# Antibody swaps against a DUF370 domain-containing protein

The starting design was an antibody Fv modelled against a DUF370 domain-containing protein from Bacillales. Structures and outcomes alike came from computation, and none was confirmed by experiment.

Target: MYVHLGEDTLVRAIEIIAILDKETVKSSQYMQELLEKKDKDIIPLTKGTFKSIVITENAVYYSPLASGTLKKRSTKPVLQEL

Starting design: VH: QVQLQQSGPELVRPGASVKMSCKASGYTSNKRVIHWVKQRPGQALEWIGMIIASNGKATLNQKFRGKATLNVDKSSNTAYMQLSSLTSEDSAVYYCARAGTGFGYWGQGTTLTVSS VL: DIQMTQSPASLSASVGETVTITCRASENILFLLTWYQQKQGKSPQLLVYNAKRLAEGVPSRFSGSGSGTQFSLKINSLQPEDFGGYFCQHTVSRDRTFGGGTKLEVK

Folding the sequences together gives this model.
């Protein structure tokens, strides 16, 4: 199952570790620590304002879509993986 | 350890094209992103674009559309940048870099001189 | 595009002084600001990431601060090896804009 992050970019739902809201990250040490973890590629999806941050195993995506939108899209994996 | 080895200096005439390379080594996955950066003498760094090594998808700074073309050879773990229709404004050092939380790994640079 | 305005463009200082270099982003980039040091004729080297985190091997006299749109790099008690170029960069949009740079020269 794939999640559309905007700008014709798809990510496998199973690869998503976290979906963060831009404004909430400013006030959450936990979310800041998630963004600071590990050597990951950074893939911005827009030239300007982003609304959400999607963390996967190998990359961090900066998406123009709201985190709530992306969370709804990610709730239906192809098959349940534990 | 990650290393980025760039091709040697180039001296070319206006109107020509040039292709430079950036070979990654140190067991780093071919899934990583390679960035290209331009620096004219005494001037700021300028981001040209990036390429995802695993699938060859490139994203360019709008300023460099039509000027730069990015490619990757997955079998040799080598990224390439071609610059076309060269002018004296293209004379610069060109760096490749690999992402982390910033650009933590940089090539040594390729000097391009465009001279009549 | 997110623009980065770095100041000053040039700064003269003596060994032992404390200096501050600033970057302003045209939009909120959270803490996603990186500082590089570049010695004459060399590739850039990572100095500070995520606005405040020192890269490995960077002396504690360097410190980064700021979030949102306003960021600073402070160098306490300058050493001879600290003179050179300094650049900021954001990594949150496709333009990946660098600041214009600061040349730190010995007075």
């Amino acid at each position: 199952m794939y999640v559309h992050l905007g700008e014709d970019t798809l990510v496998r739902a199973i690869e998503i570790i976290a979906i963060l809201d831009k404004e909430t990250v400013k006030s959450s040490q936990y979310m800041q620590e998630l963004l600071e973890k590990k050597d990951k590629d950074i893939i911005p999806l827009t030239k300007g304002t982003f609304k959400s941050i999607v963390i996967t195993e190998n990359a961090v995506y900066y998406s123009p879509l709201a985190s709530g939108t992306l969370k709804k899209r990610s709730t239906k994996p192809v098959l349940q993986e534990l | 350890q990650v290393q980025l080895q760039q091709s040697g200096p180039e001296l070319v005439r206006p109107g020509a094209s040039v292709k430079m390379s950036c070979k990654a080594s140190g067991y780093t996955s071919n899934k990583r992103v390679i960035h290209w950066v331009k620096q004219r003498p005494g001037q700021a760094l300028e981001w040209i674009g990036m390429i995802i090594a695993s699938n060859g998808k490139a994203t360019l700074n709008q300023k460099f559309r039509g000027k730069a073309t990015l490619n990757v050879d997955k079998s040799s773990n080598t990224a390439y940048m071609q610059l076309s229709s060269l002018t004296s404004e293209d004379s610069a050092v060109y760096y490749c870099a690999r992402a982390g939380t910033g650009f933590g790994y940089w090539g040594q640079g390729t000097t391009l001189t465009v001279s009549s | 595009d997110i623009q980065m305005t770095q100041s000053p463009a040039s700064l003269s200082a003596s060994v032992g002084e404390t200096v501050t270099i600033t970057c302003r982003a045209s939009e909120n980039i959270l803490f996603l600001l990186t500082w590089y040091q570049q010695k004459q004729g060399k590739s850039p080297q990572l100095l500070v990431y995520n606005a405040k985190r020192l890269a490995e091997g960077v002396p504690s006299r360097f410190s980064g601060s700021g979030s949102g749109t306003q960021f600073s790099l402070k160098i306490n008690s300058l050493q001879p090896e600290d003179f050179g170029g300094y650049f900021c960069q954001h990594t949150v949009s496709r333009d990946r804009t660098f600041g214009g740079g600061t040349k730190l020269e010995v007075k």

Residues are numbered sequentially along each chain. Heavy-chain Arg32 and Arg98 formed salt bridges with target Asp39, and Arg32 also reached Asp41. Light-chain CDR1 lay against the target helices around Lys22 to Leu35, while light-chain CDR3 followed the target from Ile42 to Phe50. This Fv was the first working design, the running best from which variants were made and against which they were judged.

## Heavy-chain glycine 100 to tyrosine; light-chain leucine 30 to threonine and arginine 53 to histidine

The variant gave a large predicted loss. Light-chain Leu30 had rested on target Lys22, Val25, Lys26 and Phe50, and Arg53 had paired with target Glu36. Shorter side chains may have weakened both contacts, but no reliable pose emerged to show this.

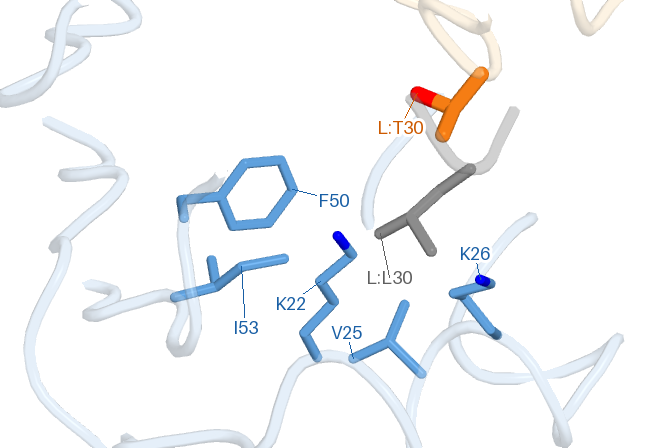
Light-chain leucine 30 to threonine near target Lys22, Val25, Lys26 and Phe50, with the old side chain gray, the new one orange and the target blue. Only one of the repeated predictions is pictured each time, with dashes for its possible hydrogen bonds; the text follows the consensus of the predictions, so the two can differ.

## Heavy-chain glycine 100 to tyrosine; light-chain threonine 91 to arginine and arginine 94 to glutamate

Computed binding went down sharply, and the pose was uncertain. In light-chain CDR3, Thr91 had touched target Ile42 and Arg94 had lain along target Pro44 to Lys47. Both variants with heavy-chain Tyr100 fared poorly, perhaps through crowding, though that swap was never isolated.

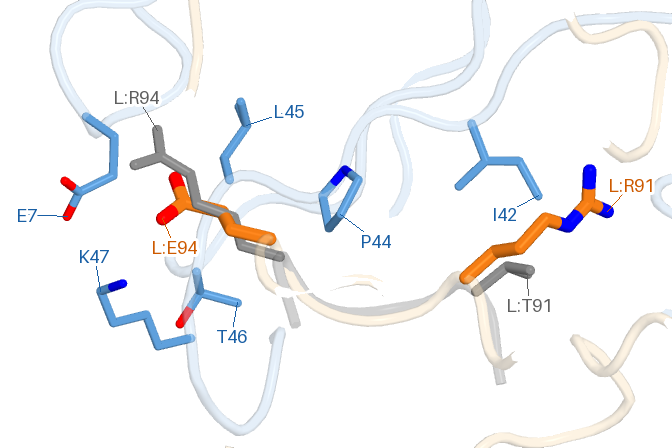
Light-chain arginine 94 to glutamate and threonine 91 to arginine near target Ile42 and Pro44 to Lys47.

## Heavy-chain valine 33 to alanine; light-chain glutamate 27 to glutamine and asparagine 50 to aspartate

These swaps were predicted to be strongly deleterious. Heavy-chain Val33 had packed against target Asp41, and light-chain Glu27 had hydrogen-bonded to target Thr49. The new aspartate might have repelled nearby target Glu36, but the variant could not be placed reliably.

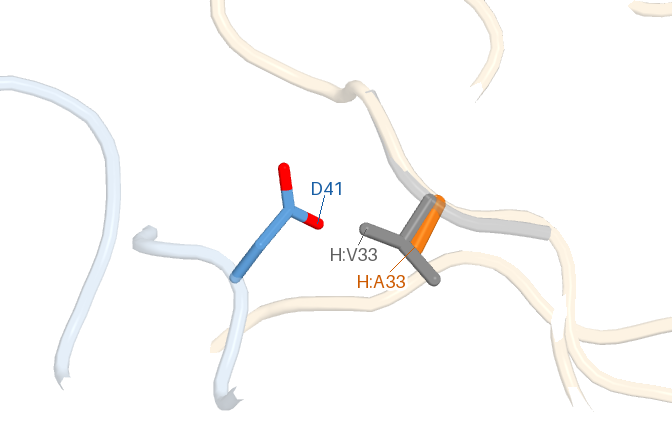
Heavy-chain valine 33 to alanine beside target Asp41, with the variant laid onto the earlier pose.

## Heavy-chain lysine 57 to arginine; light-chain asparagine 28 to glutamine and arginine 94 to alanine

The result was a predicted loss. Light-chain Ala94 kept the backbone bond to target Thr46 but gave up packing from Pro44 to Thr46. Light-chain position 28 traded its bond to target Lys22 for contact with Lys26. Heavy-chain position 57 remained peripheral.

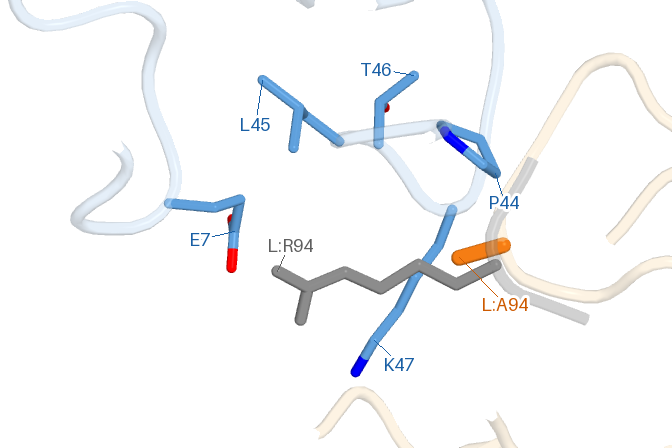
Light-chain arginine 94 to alanine along target Pro44 to Lys47.

## Heavy-chain arginine 32 to isoleucine and valine 33 to tyrosine; light-chain leucine 32 to valine

Computed binding went down, with no trustworthy pose. Isoleucine could not reproduce the salt bridges from heavy-chain Arg32 to target Asp39 and Asp41, a plausible cost. Light-chain Leu32, now shortened, had touched target Tyr62.

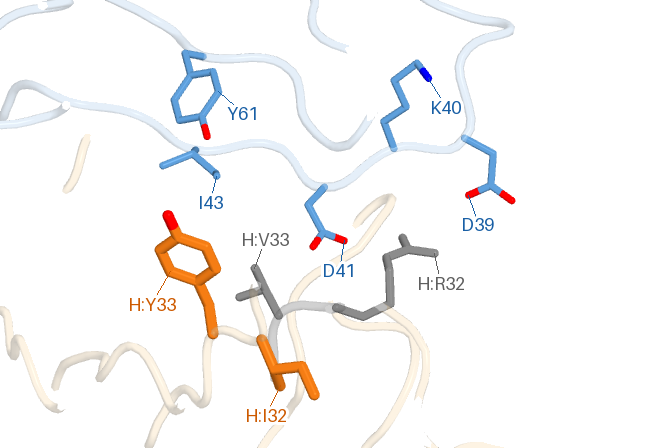
Heavy-chain valine 33 to tyrosine and arginine 32 to isoleucine near target Asp39, Lys40 and Asp41.

## Heavy-chain threonine 101 to lysine; light-chain leucine 30 to phenylalanine and valine 92 to isoleucine

This combination was predicted to be deleterious. Heavy-chain Lys101 reached target Asp39, but light-chain positions 30 and 92 lost target Val25 and Tyr62, respectively. Two hydrogen bonds from light-chain CDR1 also vanished, suggesting that the added bulk fitted poorly.

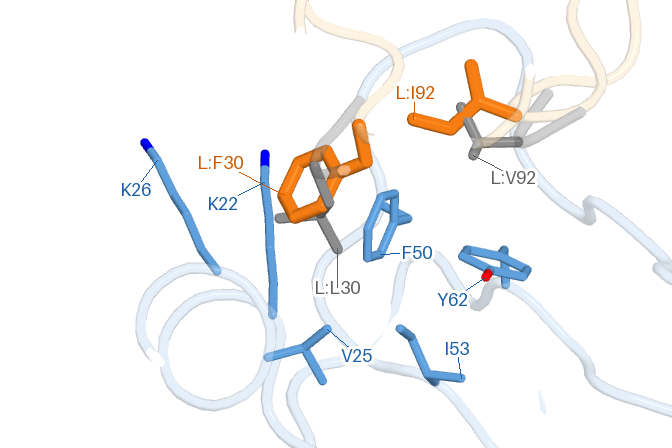
Light-chain leucine 30 to phenylalanine and valine 92 to isoleucine near target Val25, Phe50 and Tyr62.

## Light-chain asparagine 50 to methionine, valine 92 to methionine and arginine 96 to leucine

A predicted loss followed. Light-chain Met50 gained packing against target Leu35 and Glu36, but Met92 lost target Tyr62. Light-chain Leu96 only grazed target Pro44 and could not make arginine's hydrogen bond to the target Ile42 backbone.

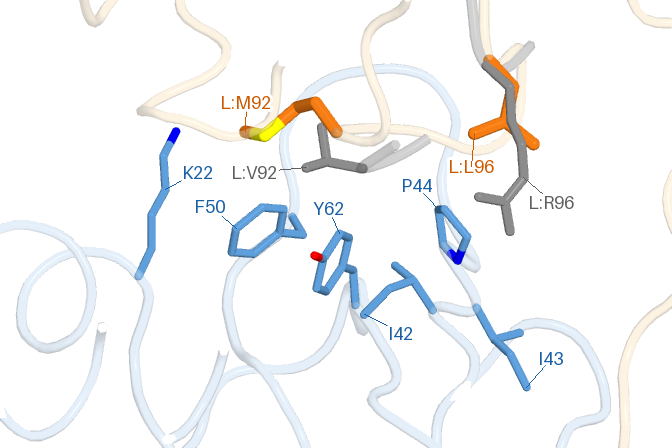
Light-chain valine 92 to methionine and arginine 96 to leucine near target Ile42, Pro44, Phe50 and Tyr62.

## Heavy-chain valine 33 to arginine; light-chain glutamate 27 to arginine and asparagine 28 to aspartate

Computed binding fell steeply. The original residues had hydrogen-bonded to target Asp41, Thr49 and Lys22, respectively. Although two new charges looked complementary to the target, no dependable pose resulted, leaving the cause open.

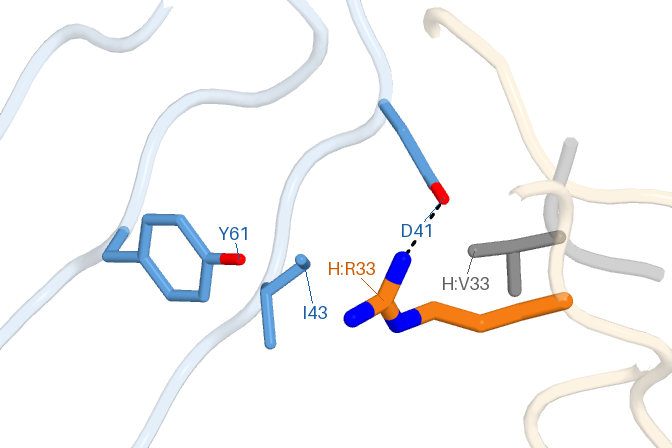
Heavy-chain valine 33 to arginine near target Asp41, Ile43 and Tyr61.

## Heavy-chain threonine 101 to lysine; light-chain asparagine 28 to leucine and arginine 53 to lysine

The predicted loss was large. Light-chain Asn28 had contacted target Lys22, and Arg53 had paired with target Glu36. Lysine preserved that positive charge, and with the pose unresolved, contacts offered no explanation.

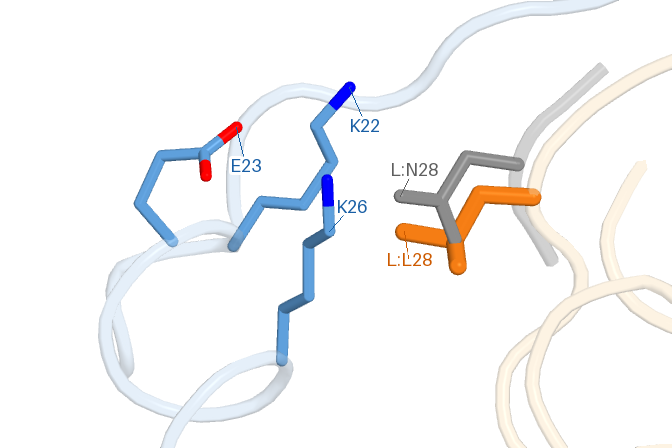
Light-chain asparagine 28 to leucine near target Lys22, Glu23 and Lys26.

## Heavy-chain alanine 99 to glycine; light-chain leucine 30 to aspartate and phenylalanine 31 to tryptophan

Computed binding went up sharply, and this variant became the working design. Where leucine had only packed, light-chain Asp30 formed salt bridges with target Lys22 and Lys26. Light-chain Trp31 kept target Val25 and Gln32, left Leu35, and added Lys22, Lys26 and Ile53. Charge pairing beside a broader ring probably outweighed the polar contacts lost elsewhere. Heavy-chain Gly99 made no lasting contact.

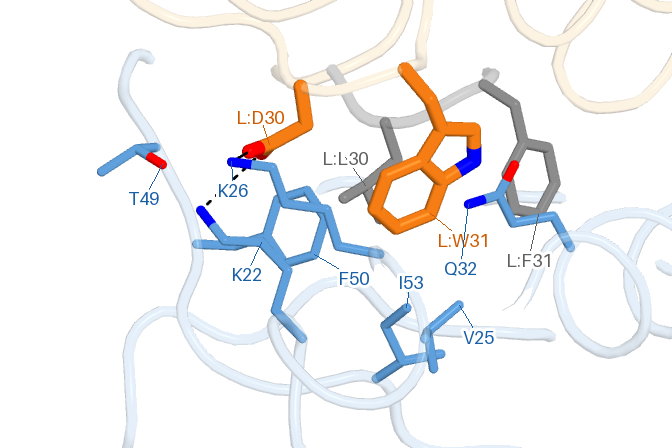
Light-chain phenylalanine 31 to tryptophan and leucine 30 to aspartate near target Lys22, Val25, Lys26, Gln32 and Ile53.

## Heavy-chain serine 29 to phenylalanine; light-chain arginine 94 to glutamine and arginine 96 to tryptophan

The swaps were predicted to be beneficial and were carried forward. Light-chain Arg94 had sat near the like charge of target Lys47. Neutral glutamine probably relieved that repulsion, and it hydrogen-bonded to the target backbone at Pro44 and Leu45. Light-chain Trp96 exchanged a hydrogen bond for packing against target Ile42 and Pro44. Heavy-chain position 29 stayed off the interface.

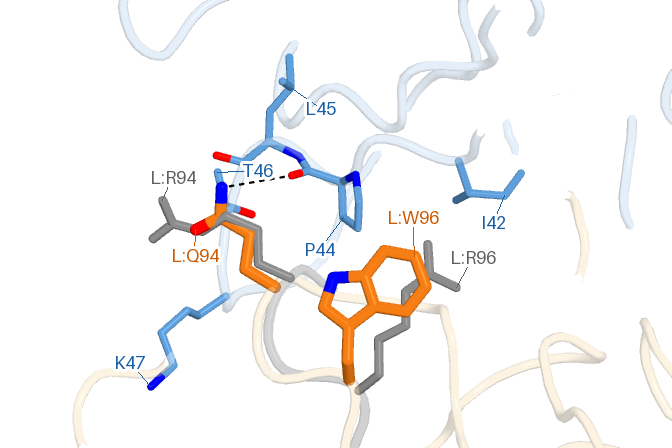
Light-chain arginine 94 to glutamine and arginine 96 to tryptophan near target Ile42 and Pro44 to Lys47.

## Light-chain leucine 32 to tyrosine, serine 93 to glutamate and aspartate 95 to glycine

This variant produced a large predicted loss. Light-chain Leu32 had packed against target Phe50 and Tyr62, whereas tyrosine merely brushed Tyr62. Light-chain Glu93 lost serine's packing on target Lys47 and formed no salt bridge. Light-chain Gly95 may also have loosened CDR3.

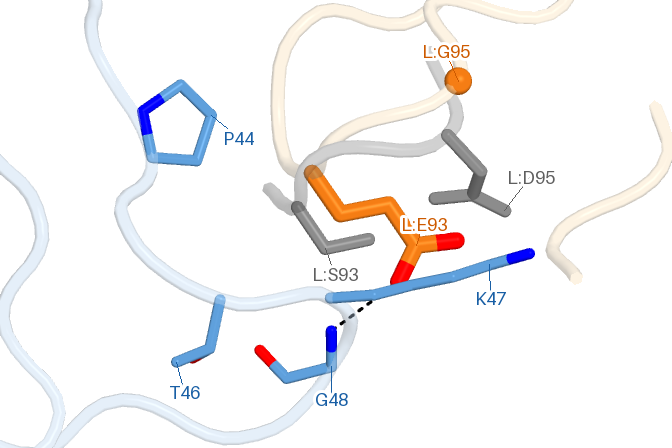
Light-chain serine 93 to glutamate and aspartate 95 to glycine near target Pro44, Thr46, Lys47 and Gly48.

## Heavy-chain arginine 98 to lysine and threonine 101 to histidine; light-chain tyrosine 49 to phenylalanine

A predicted gain made this the new working design. In heavy-chain CDR3, Lys98 preserved the salt bridge to target Asp39. Heavy-chain His101 gave up threonine's bond to Asp39 but kept the one to target Lys40, bonded to the target backbone at Leu35 and Lys38, and packed against Glu36. That wider reach may explain the gain, since light-chain framework position 49 simply kept touching target Glu36.

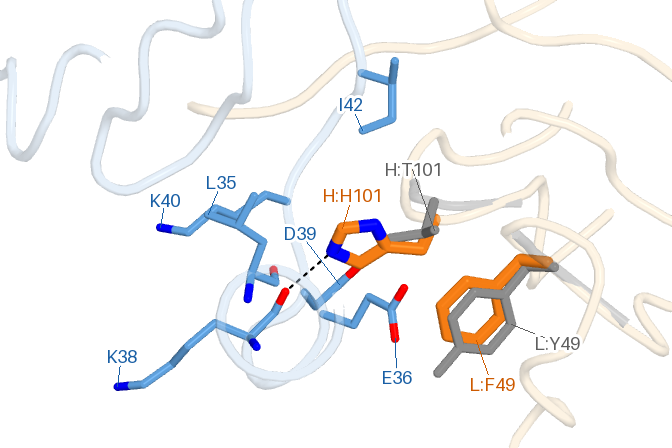
Heavy-chain threonine 101 to histidine and light-chain tyrosine 49 to phenylalanine near target Leu35, Glu36, Lys38 and Lys40.

## Heavy-chain arginine 32 to leucine; light-chain aspartate 30 to serine and leucine 32 to glutamine

Computed binding dropped substantially. Heavy-chain position 32 lost its salt bridges to target Asp39 and Asp41, and light-chain position 30 lost those to target Lys22 and Lys26. A new hydrogen bond from light-chain Gln32 to target Tyr62 apparently could not compensate.

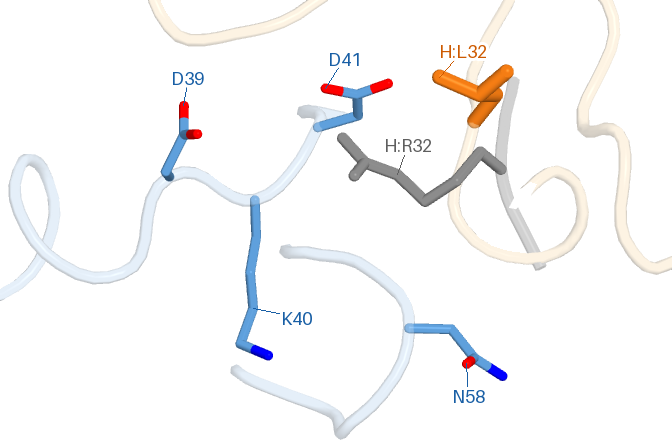
Heavy-chain arginine 32 to leucine near target Asp39, Lys40, Asp41 and Asn58.

## Light-chain aspartate 30 to leucine, tryptophan 31 to phenylalanine and tryptophan 96 to phenylalanine

Together these were predicted to be deleterious. Restoring the original light-chain CDR1 pair removed the salt bridges to target Lys22 and Lys26 and the contact with Ile53. Light-chain Phe96 retained target Pro44 but lost Ile42, consistent with a preference for the larger ring.

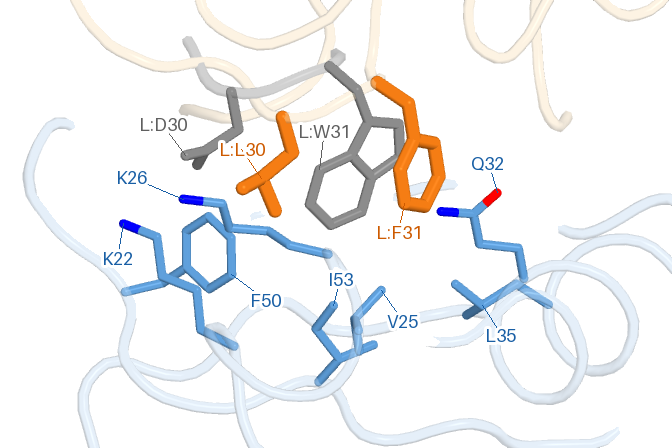
Light-chain tryptophan 31 to phenylalanine and aspartate 30 to leucine near target Lys22, Val25, Lys26 and Ile53.

## The final design and what the target wants

The best design carried heavy-chain Phe29, Lys98, Gly99 and His101 with light-chain Asp30, Trp31, Phe49, Gln94 and Trp96. It showed a large predicted gain over the start and a confidently modelled interface.

Final design: VH: QVQLQQSGPELVRPGASVKMSCKASGYTFNKRVIHWVKQRPGQALEWIGMIIASNGKATLNQKFRGKATLNVDKSSNTAYMQLSSLTSEDSAVYYCAKGGHGFGYWGQGTTLTVSS VL: DIQMTQSPASLSASVGETVTITCRASENIDWLLTWYQQKQGKSPQLLVFNAKRLAEGVPSRFSGSGSGTQFSLKINSLQPEDFGGYFCQHTVSQDWTFGGGTKLEVK

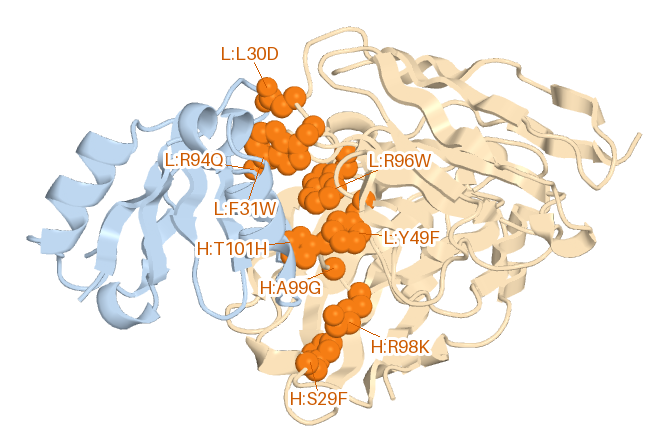
The final complex, with the target pale blue, the binder pale orange and side chains that differ from the start as orange spheres.

Because swaps came in groups, individual preferences remained inferences. The predictions favored matched charges: heavy-chain Arg32 and Lys98 at the target's Asp39/Asp41 patch, light-chain Asp30 at target Lys22 and Lys26, and light-chain Arg53 at target Glu33 and Glu36. They favored broad rings at light-chain 31, against target Val25 and Ile53, and at light-chain 96, against target Ile42 and Pro44. Light-chain Gln94 and heavy-chain His101 supplied polar side chains able to bond to the target backbone.

The predictions disfavored variants that removed those charges, enlarged heavy-chain Gly100, or replaced the compact nonpolar residues at heavy-chain 33 and light-chain 32 and 92.